User: What surface does this minibinder cover on its target, the sugar 3,4-ketoisomerase QdtA cupin domain-containing protein from Treponema?

Target: MKEIEVPKITDGRGNLSFFESERAVPFKIKGVFLINIYNTGEEYKFTNNDYSDFFITPLSGSFLLDDNSAPKKESNTIFLKNANKSLYIESNTDFTLRQFAENTVILILSSKESINFVRKI

Starting binder: MTRRFGPEVEVERLPDGRYRVRLRPPYPGSERPRNRYEADFVVILELDDRVIIAALDRAGRVQVIYL

Predicted starting complex, target first:
């Protein structure tokens, strides 16, 4: 997994962020997904996404991301908060989103048109 | 068909199946120019206190608008 900074443009009408395929986002974007967290006790487990690259950004709030494919448990959790920093996740990587702050909204960009996850409380 | 999201954003479905997203000035009488772009598809998240719009264009750019 790799943290990537993304430029943010703000004007008086609202915030505008942009993400470009094959630039800051190191793959061609084919899927765009928004997740709104209503219950902060939920967990989202992403599996069965073979050959999918992901680019994950908190649009508001915060969460922990576990790399479930990593060999070392101590190095496999990343904290993501409202910022210019996003996370690139290489293909064939299982991961879990958990410990959401209130009002958390997550943008997920995918190299595929669909994604697979299981939501648990 | 055109949908408005507050005073600031319109999303128009074009005859060819694409979308046009327009940003309006934040208040009446503003001389700020409108921004607009054309997207292959648009995702809209309508919440109680805000609207978030993500649009993917044919150049592979995603623009995210917060309201």
């Amino acid at each position: 997994m790799k943290e990537i900074e993304v430029p943010k443009i703000t004007d008086g009408r609202g915030n505008l962020s942009f993400f470009e395929s094959e630039r800051a986002v190191p793959f061609k974007i084919k899927g765009v997904f928004l997740i709104n967290i209503y219950n902060t006790g939920e967990e989202y487990k992403f599996t069965n996404n073979d050959y999918s690259d992901f680019f994950i950004t908190p649009l508001s709030g915060s969460f922990l991301l576990d790399d479930n494919s990593a060999p070392k448990k101590e190095s496999n959790t990343i904290f993501l908060k409202n910022a210019n920093k996003s996370l690139y996740i290489e293909s064939n990587t299982d991961f879990t989103l958990r410990q959401f702050a209130e009002n958390t909204v997550i943008l997920i960009l995918s190299s595929k048109e669909s994604i697979n996850f299981v939501r648990k409380i | 068909m055109t949908r408005r999201f507050g005073p600031e954003v319109e999303v128009e479905r074009l005859p060819d199946g694409r979308y046009r997203v327009r940003l309006r000035p934040p208040y009446p009488g503003s001389e700020r120019p409108r921004n607009r772009y054309e997207a292959d598809f648009v995702v809209i998240l309508e919440l109680d206190d805000r609207v978030i719009i993500a649009a993917l264009d044919r150049a592979g750019r995603v623009q995210v608008i917060y309201l």

Advisor: It covers a largely hydrophobic sheet face, including the target's Val32, Leu34, Leu59 and Val105. The binder's sixth strand pairs with the target strand running from Ser17 to Ser21, and its loops reach target Arg13. All structures and binding effects here are computed predictions, not laboratory measurements.

User: What does L56V+V64M do to the binder?

Advisor: It is expected to reduce affinity. Binder Leu56 rests against target Ile29 and Val32, and binder Val64 against target Phe19 and Leu59. The variant cannot be placed reliably. Shortening one side chain while lengthening the other may spoil the fit, but their effects cannot be separated.

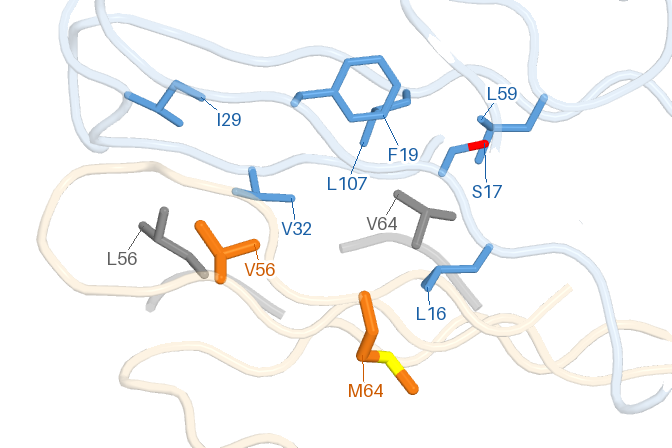
L56V+V64M overlaid on the earlier pose near target Phe19, Ile29, Val32 and Leu59, with old side chains gray, new ones orange and target residues blue. Only one of the repeated predictions is pictured each time, with dashes for its possible hydrogen bonds; some don't hold up in repeat predictions, and the text doesn't count them.

User: What about L67Y?

Advisor: This is a poorer predicted binder than the start. Binder Leu67 has no consistent target contact, and the tyrosine variant's placement is uncertain, so contacts do not explain the result.

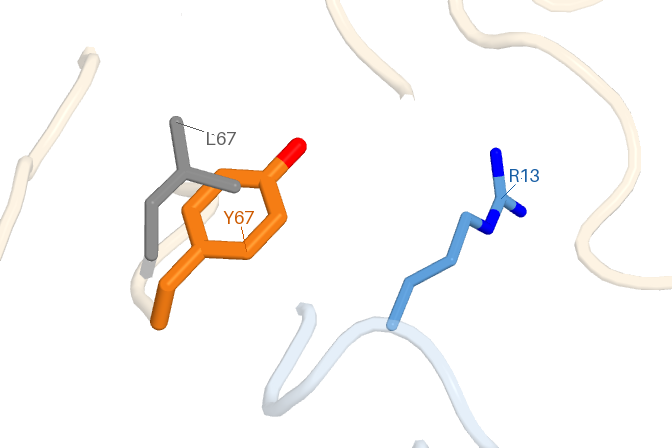
L67Y beside target Arg13.

User: And I52V?

Advisor: It is predicted to be deleterious. Binder Ile52, on the fifth strand, touches target Val105. Valine is one carbon smaller and may underfill that space, though no dependable pose emerges.

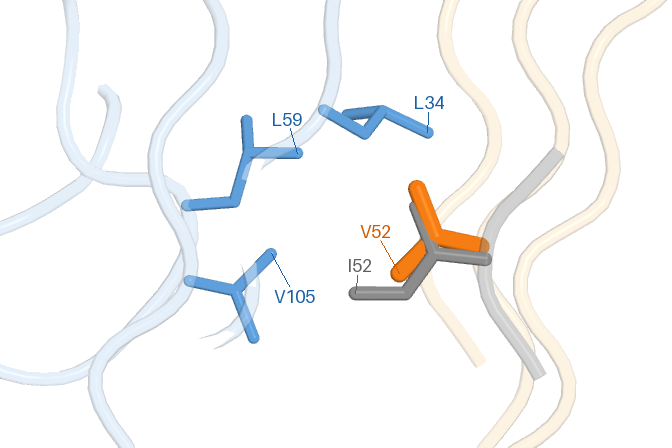
I52V with target Leu34, Leu59 and Val105.

User: How does V64N fare?

Advisor: Affinity is expected to fall. Binder Val64 pairs its backbone with target Ser17 while its side chain meets target Phe19 and Leu59. Polar asparagine probably suits those oily neighbors badly, and the modelled complex is unresolved.

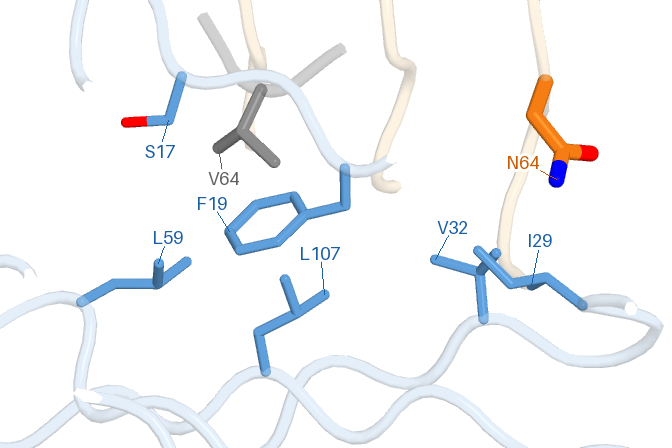
V64N overlaid on the earlier pose near target Ser17, Phe19 and Leu59.

User: What happens with I52L?

Advisor: It makes a poorer predicted binder, with no reliable placement. Leucine matches isoleucine in size, so the contact with target Val105 may depend on branching as well as bulk.

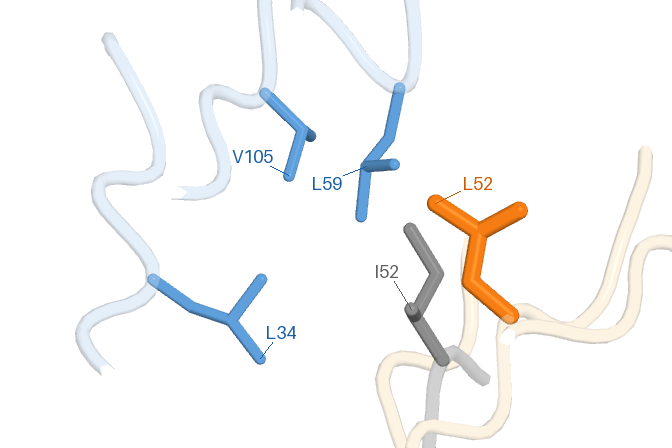
I52L with target Leu34, Leu59 and Val105.

User: And R50L+G60V?

Advisor: The pair is predicted to be deleterious. Binder Arg50 hydrogen-bonds to target Ser60 and the Asn103 backbone, while binder Gly60 bonds through its backbone to target Ser21. Leucine cannot make arginine's bonds, and valine may strain the glycine site. The pose is uncertain, and either could be responsible.

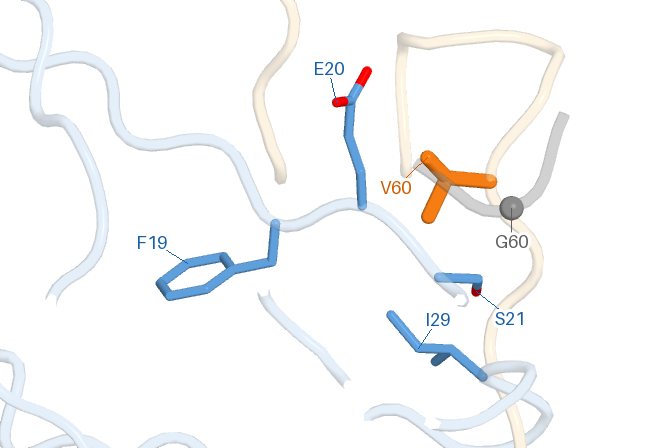
G60V overlaid on the earlier pose near target Glu20, Ser21 and Ile29.

User: What does F41L do?

Advisor: It is expected to enhance affinity greatly, and this variant becomes the incumbent, the design that receives subsequent mutations. Leucine keeps phenylalanine's contact with target Val32, which binder Val43 now also reaches, while binder Val64 loses target Leu59. The smaller side chain may let the binder's fourth strand settle more comfortably.

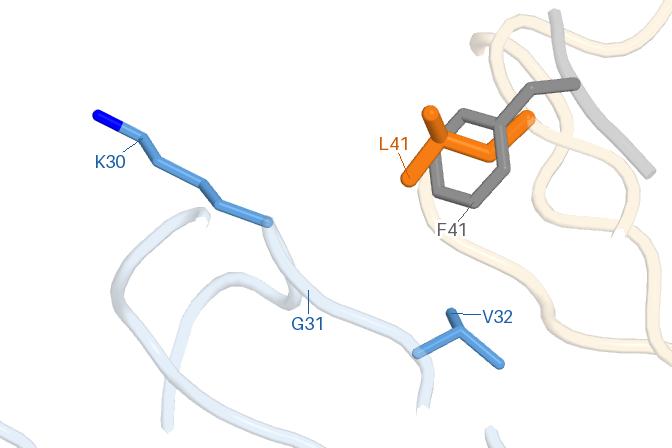
F41L beside target Lys30, Gly31 and Val32.

User: How about R50I?

Advisor: It is predicted to be strongly deleterious. Isoleucine cannot reproduce the arginine side chain's hydrogen bonds to target Ser60 and Asn103, which may be why no trustworthy pose is found.

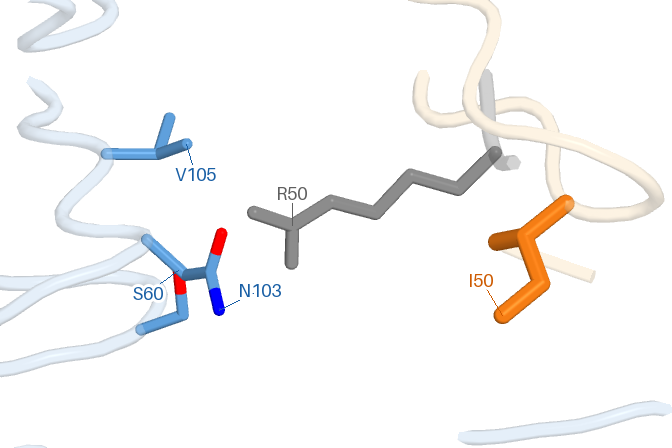
R50I overlaid on the earlier pose near target Ser60, Asn103 and Val105.

User: And P25E+Y27F?

Advisor: This is a better predicted binder and the new incumbent, retaining F41L. Binder Tyr27 has no stable contact, whereas Phe27 nestles against target Ile9, Asp11, Arg13, Gly14, Asn15 and Leu16. The backbones of binder Glu25 and Pro26 hydrogen-bond to target Arg13, which binder Pro25 only grazes. Binder Pro28 gains target Asp11, and binder Val64 regains target Leu59. Removing a proline may free the loop, and removing a hydroxyl may ease ring burial, but neither mutation is isolated.

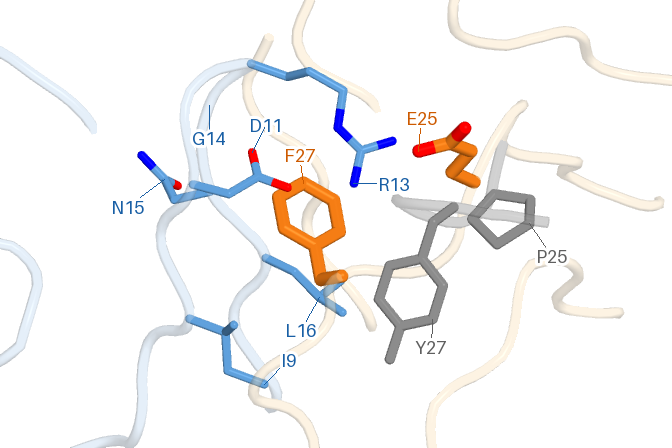
P25E+Y27F near target Ile9, Asp11, Arg13 and Leu16, with the old binder overlaid on the new pose.

User: What about E25P+G29S?

Advisor: A large drop in affinity is expected. Binder position 25 loses its bond to target Arg13, and position 29 its faint touch on target Ile9. Binder Phe27 also loses target Ile9 and Asn15. Restoring proline or replacing flexible glycine could each distort the loop.

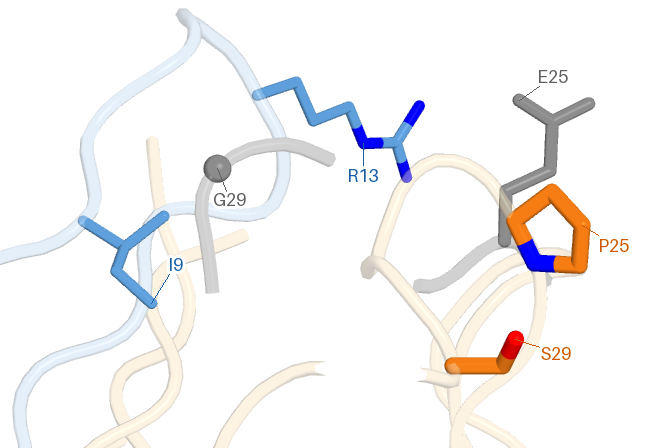
E25P+G29S with target Ile9 and Arg13.

User: How does F27D+P28L compare?

Advisor: It is a far poorer predicted binder. Neither new residue holds a target contact, and binder Glu8 and Glu25 both release target Arg13. Aspartate probably cannot replace the ring's broad packing, particularly near acidic target Asp11, although losing the proline may also matter.

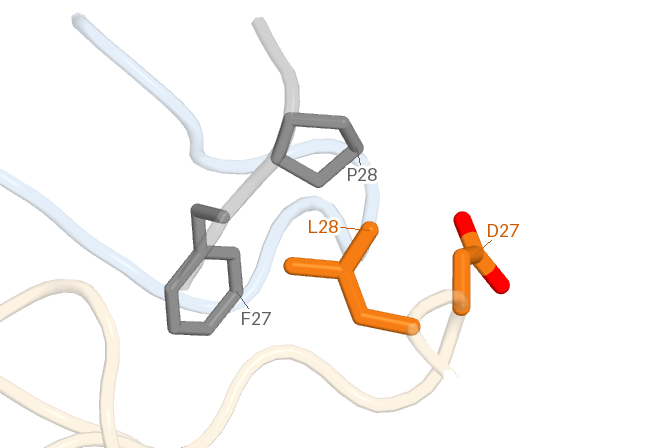
F27D+P28L, with the old binder overlaid on the new pose.

User: And E8S+L47V?

Advisor: Together they are predicted to be strongly deleterious. Binder Glu8 forms a salt bridge with target Arg13 that short, uncharged serine loses, while binder Val47 still reaches target Asn36. The lost charge pair is a plausible cause, but the valine may contribute.

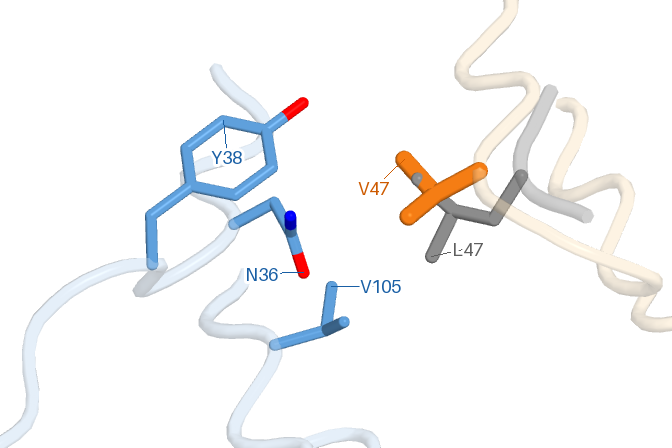
L47V with target Asn36, Tyr38 and Val105.

User: What does R50I do in the current incumbent?

Advisor: It is again expected to reduce affinity sharply. The bonds to target Ser60 and Asn103 disappear, the binder shifts, and its Tyr66 also loses target Ser60. Arginine appears to anchor this polar edge of the site.

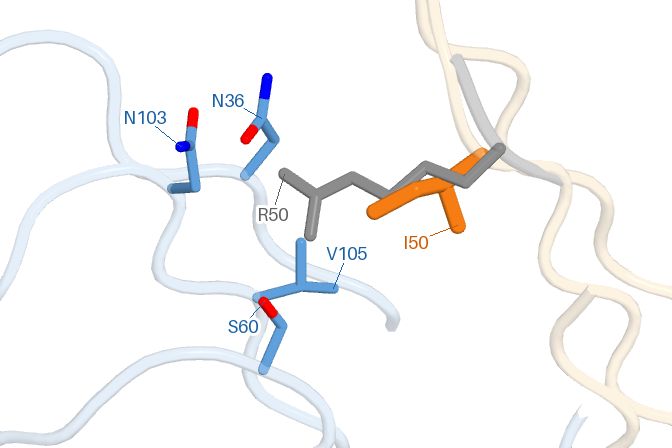
R50I with target Asn36, Ser60, Asn103 and Val105.

User: What about R61N+V62E?

Advisor: This variant is a much poorer predicted binder. Binder Arg61 lies against target Glu20, and binder Val62 pairs with the target's Phe19 backbone while touching its Ile29 and Leu109. The variant docks differently, with its Asn61 disengaged and its Glu62 at target Asn84, Lys85 and Ser86. A charge facing hydrophobic residues may disfavor the original pairing, though both mutations could matter.

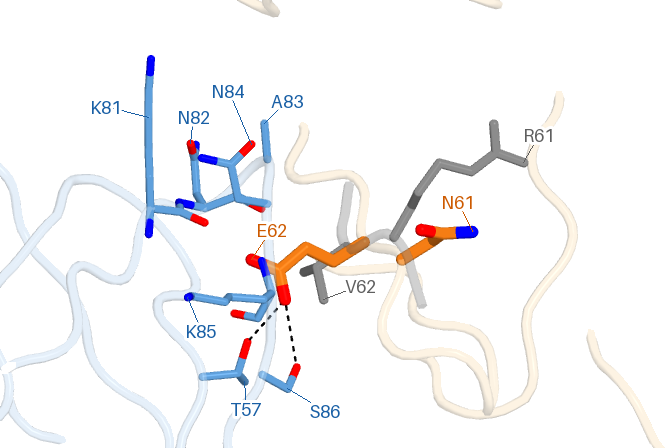
R61N+V62E near target Asn84, Lys85 and Ser86, with the old binder overlaid on the new pose.

User: And A54S?

Advisor: It is predicted to be deleterious. Binder Ala54 just brushes target Val32, and serine brushes the target's Val32, Leu34 and Leu107. These light contacts explain little, but a hydroxyl may be costly in such nonpolar surroundings.

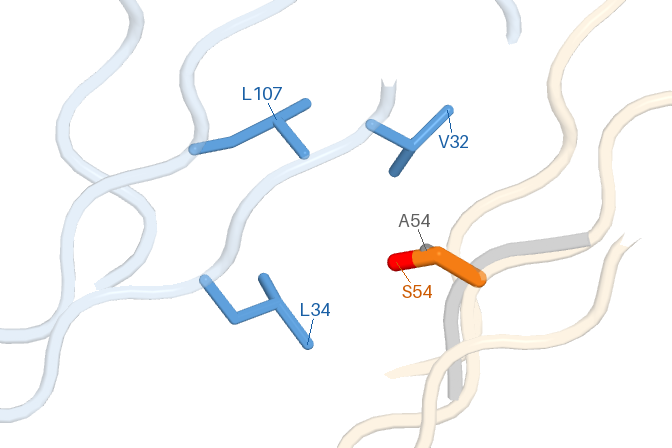
A54S with target Val32, Leu34 and Leu107.

User: How does G29K+V64Y fare?

Advisor: It is expected to reduce affinity greatly, and its placement is unreliable. In the incumbent, Val64 fits among target Phe19, Leu59 and Leu107, where tyrosine may be too large. Lysine could separately disturb the binder loop near target Ile9.

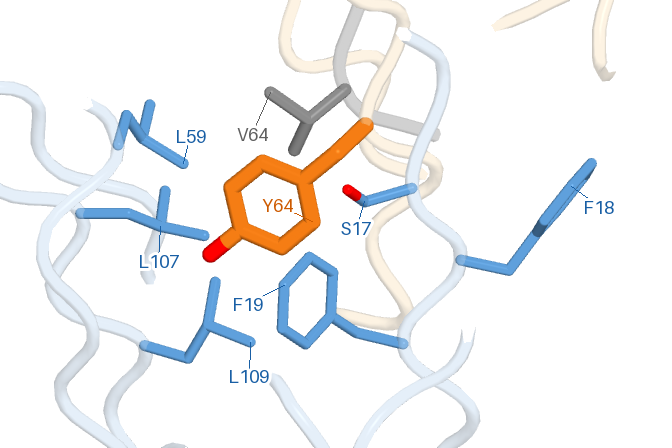
V64Y overlaid on the earlier pose near target Phe19, Leu59 and Leu107.

User: What happens with F27L+Y66V?

Advisor: The result is a far poorer predicted binder. Binder Leu27 keeps none of phenylalanine's contacts. Binder Val66 retains the backbone bond to target Asn15 but loses tyrosine's side-chain contacts with the target's Asn15, Leu59 and Ser60. Binder Pro28 moves onto target Ile9 and Leu16, and the salt bridge to target Arg13 breaks, suggesting a rearranged loop. Neither mutation can be blamed alone.

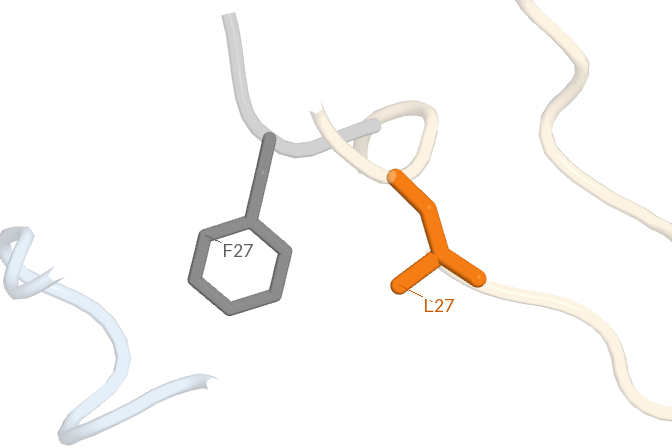
F27L, with the old binder overlaid on the new pose.

User: And L47S?

Advisor: It is predicted to be strongly deleterious. Binder Leu47 leans on target Asn36, and with serine no convincing pose forms. A small polar residue may remove packing that supports the interface or the binder's own sheet.

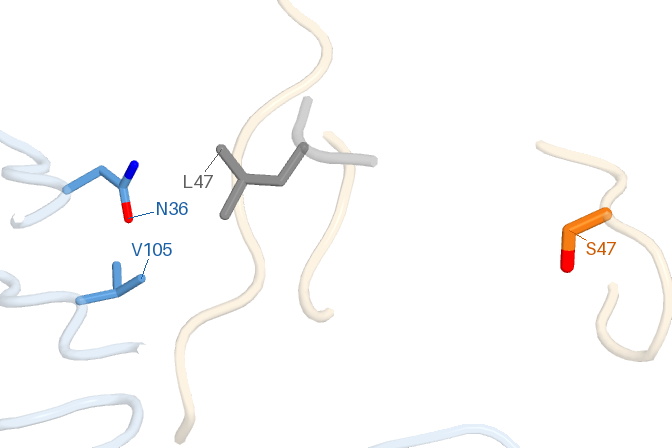
L47S overlaid on the earlier pose near target Asn36 and Val105.

User: What about Y66Q?

Advisor: It is predicted to be neutral, so the incumbent stays. Glutamine gives up target Leu59 and Ser60 but keeps the backbone bond and packing with target Asn15, adding another hydrogen bond there. Binder Ile52 gains target Leu59. These gains may offset the losses, which also include binder Phe27, Leu47 and Arg50 parting from target Arg13, Asn36 and Asn103, respectively.

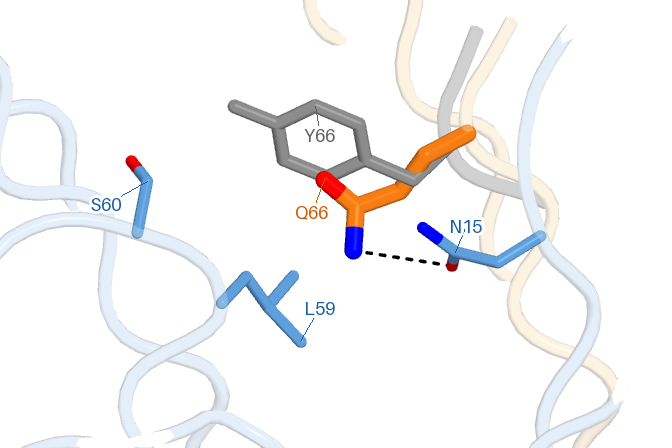
Y66Q with target Asn15, Leu59 and Ser60.

User: Which variant is best overall?

Advisor: P25E+Y27F+F41L is a far better predicted binder than the start, and its interface is modelled with confidence.

Its sequence: MTRRFGPEVEVERLPDGRYRVRLREPFPGSERPRNRYEADLVVILELDDRVIIAALDRAGRVQVIYL

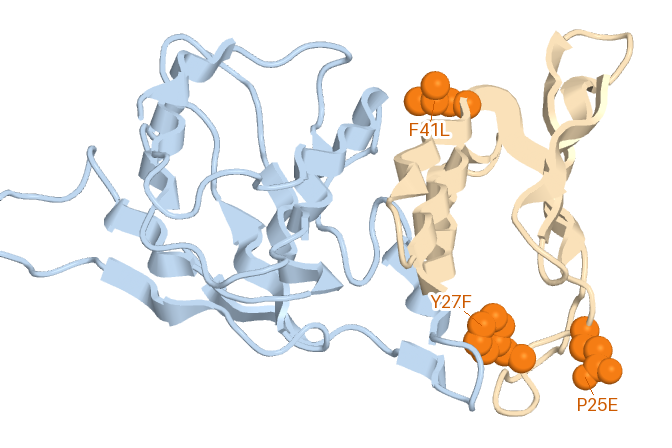
The whole final complex, with the target pale blue, the binder pale orange and the P25E+Y27F+F41L side chains as orange spheres.

User: What does this target want from a binder?

Advisor: The predictions favor a strand that pairs with target Asn15, Ser17, Phe19 and Ser21 through binder positions 66, 64, 62 and 60. Compact hydrophobic valines suit 62 and 64, while 66 accepts tyrosine or glutamine. Over the target's sheet face, they favor aliphatic binder residues: leucine rather than phenylalanine at 41, isoleucine at 52, alanine at 54 and leucine at 47.

At the edges, they favor binder Arg50 bonding to target Ser60, and a binder loop that presents Phe27 to the target stretch from Ile9 to Leu16. Binder Glu8 and the backbone at 25 and 26 hold target Arg13, although the evidence for all these loop positions comes from paired mutations.

The predictions argue against small polar side chains at binder positions 47, 54 and 64, a shorter or differently branched one at 52, and a hydrophobic one at 50. Less directly, they also disfavor charge at 62, extra bulk at 64 and losing the ring at 27.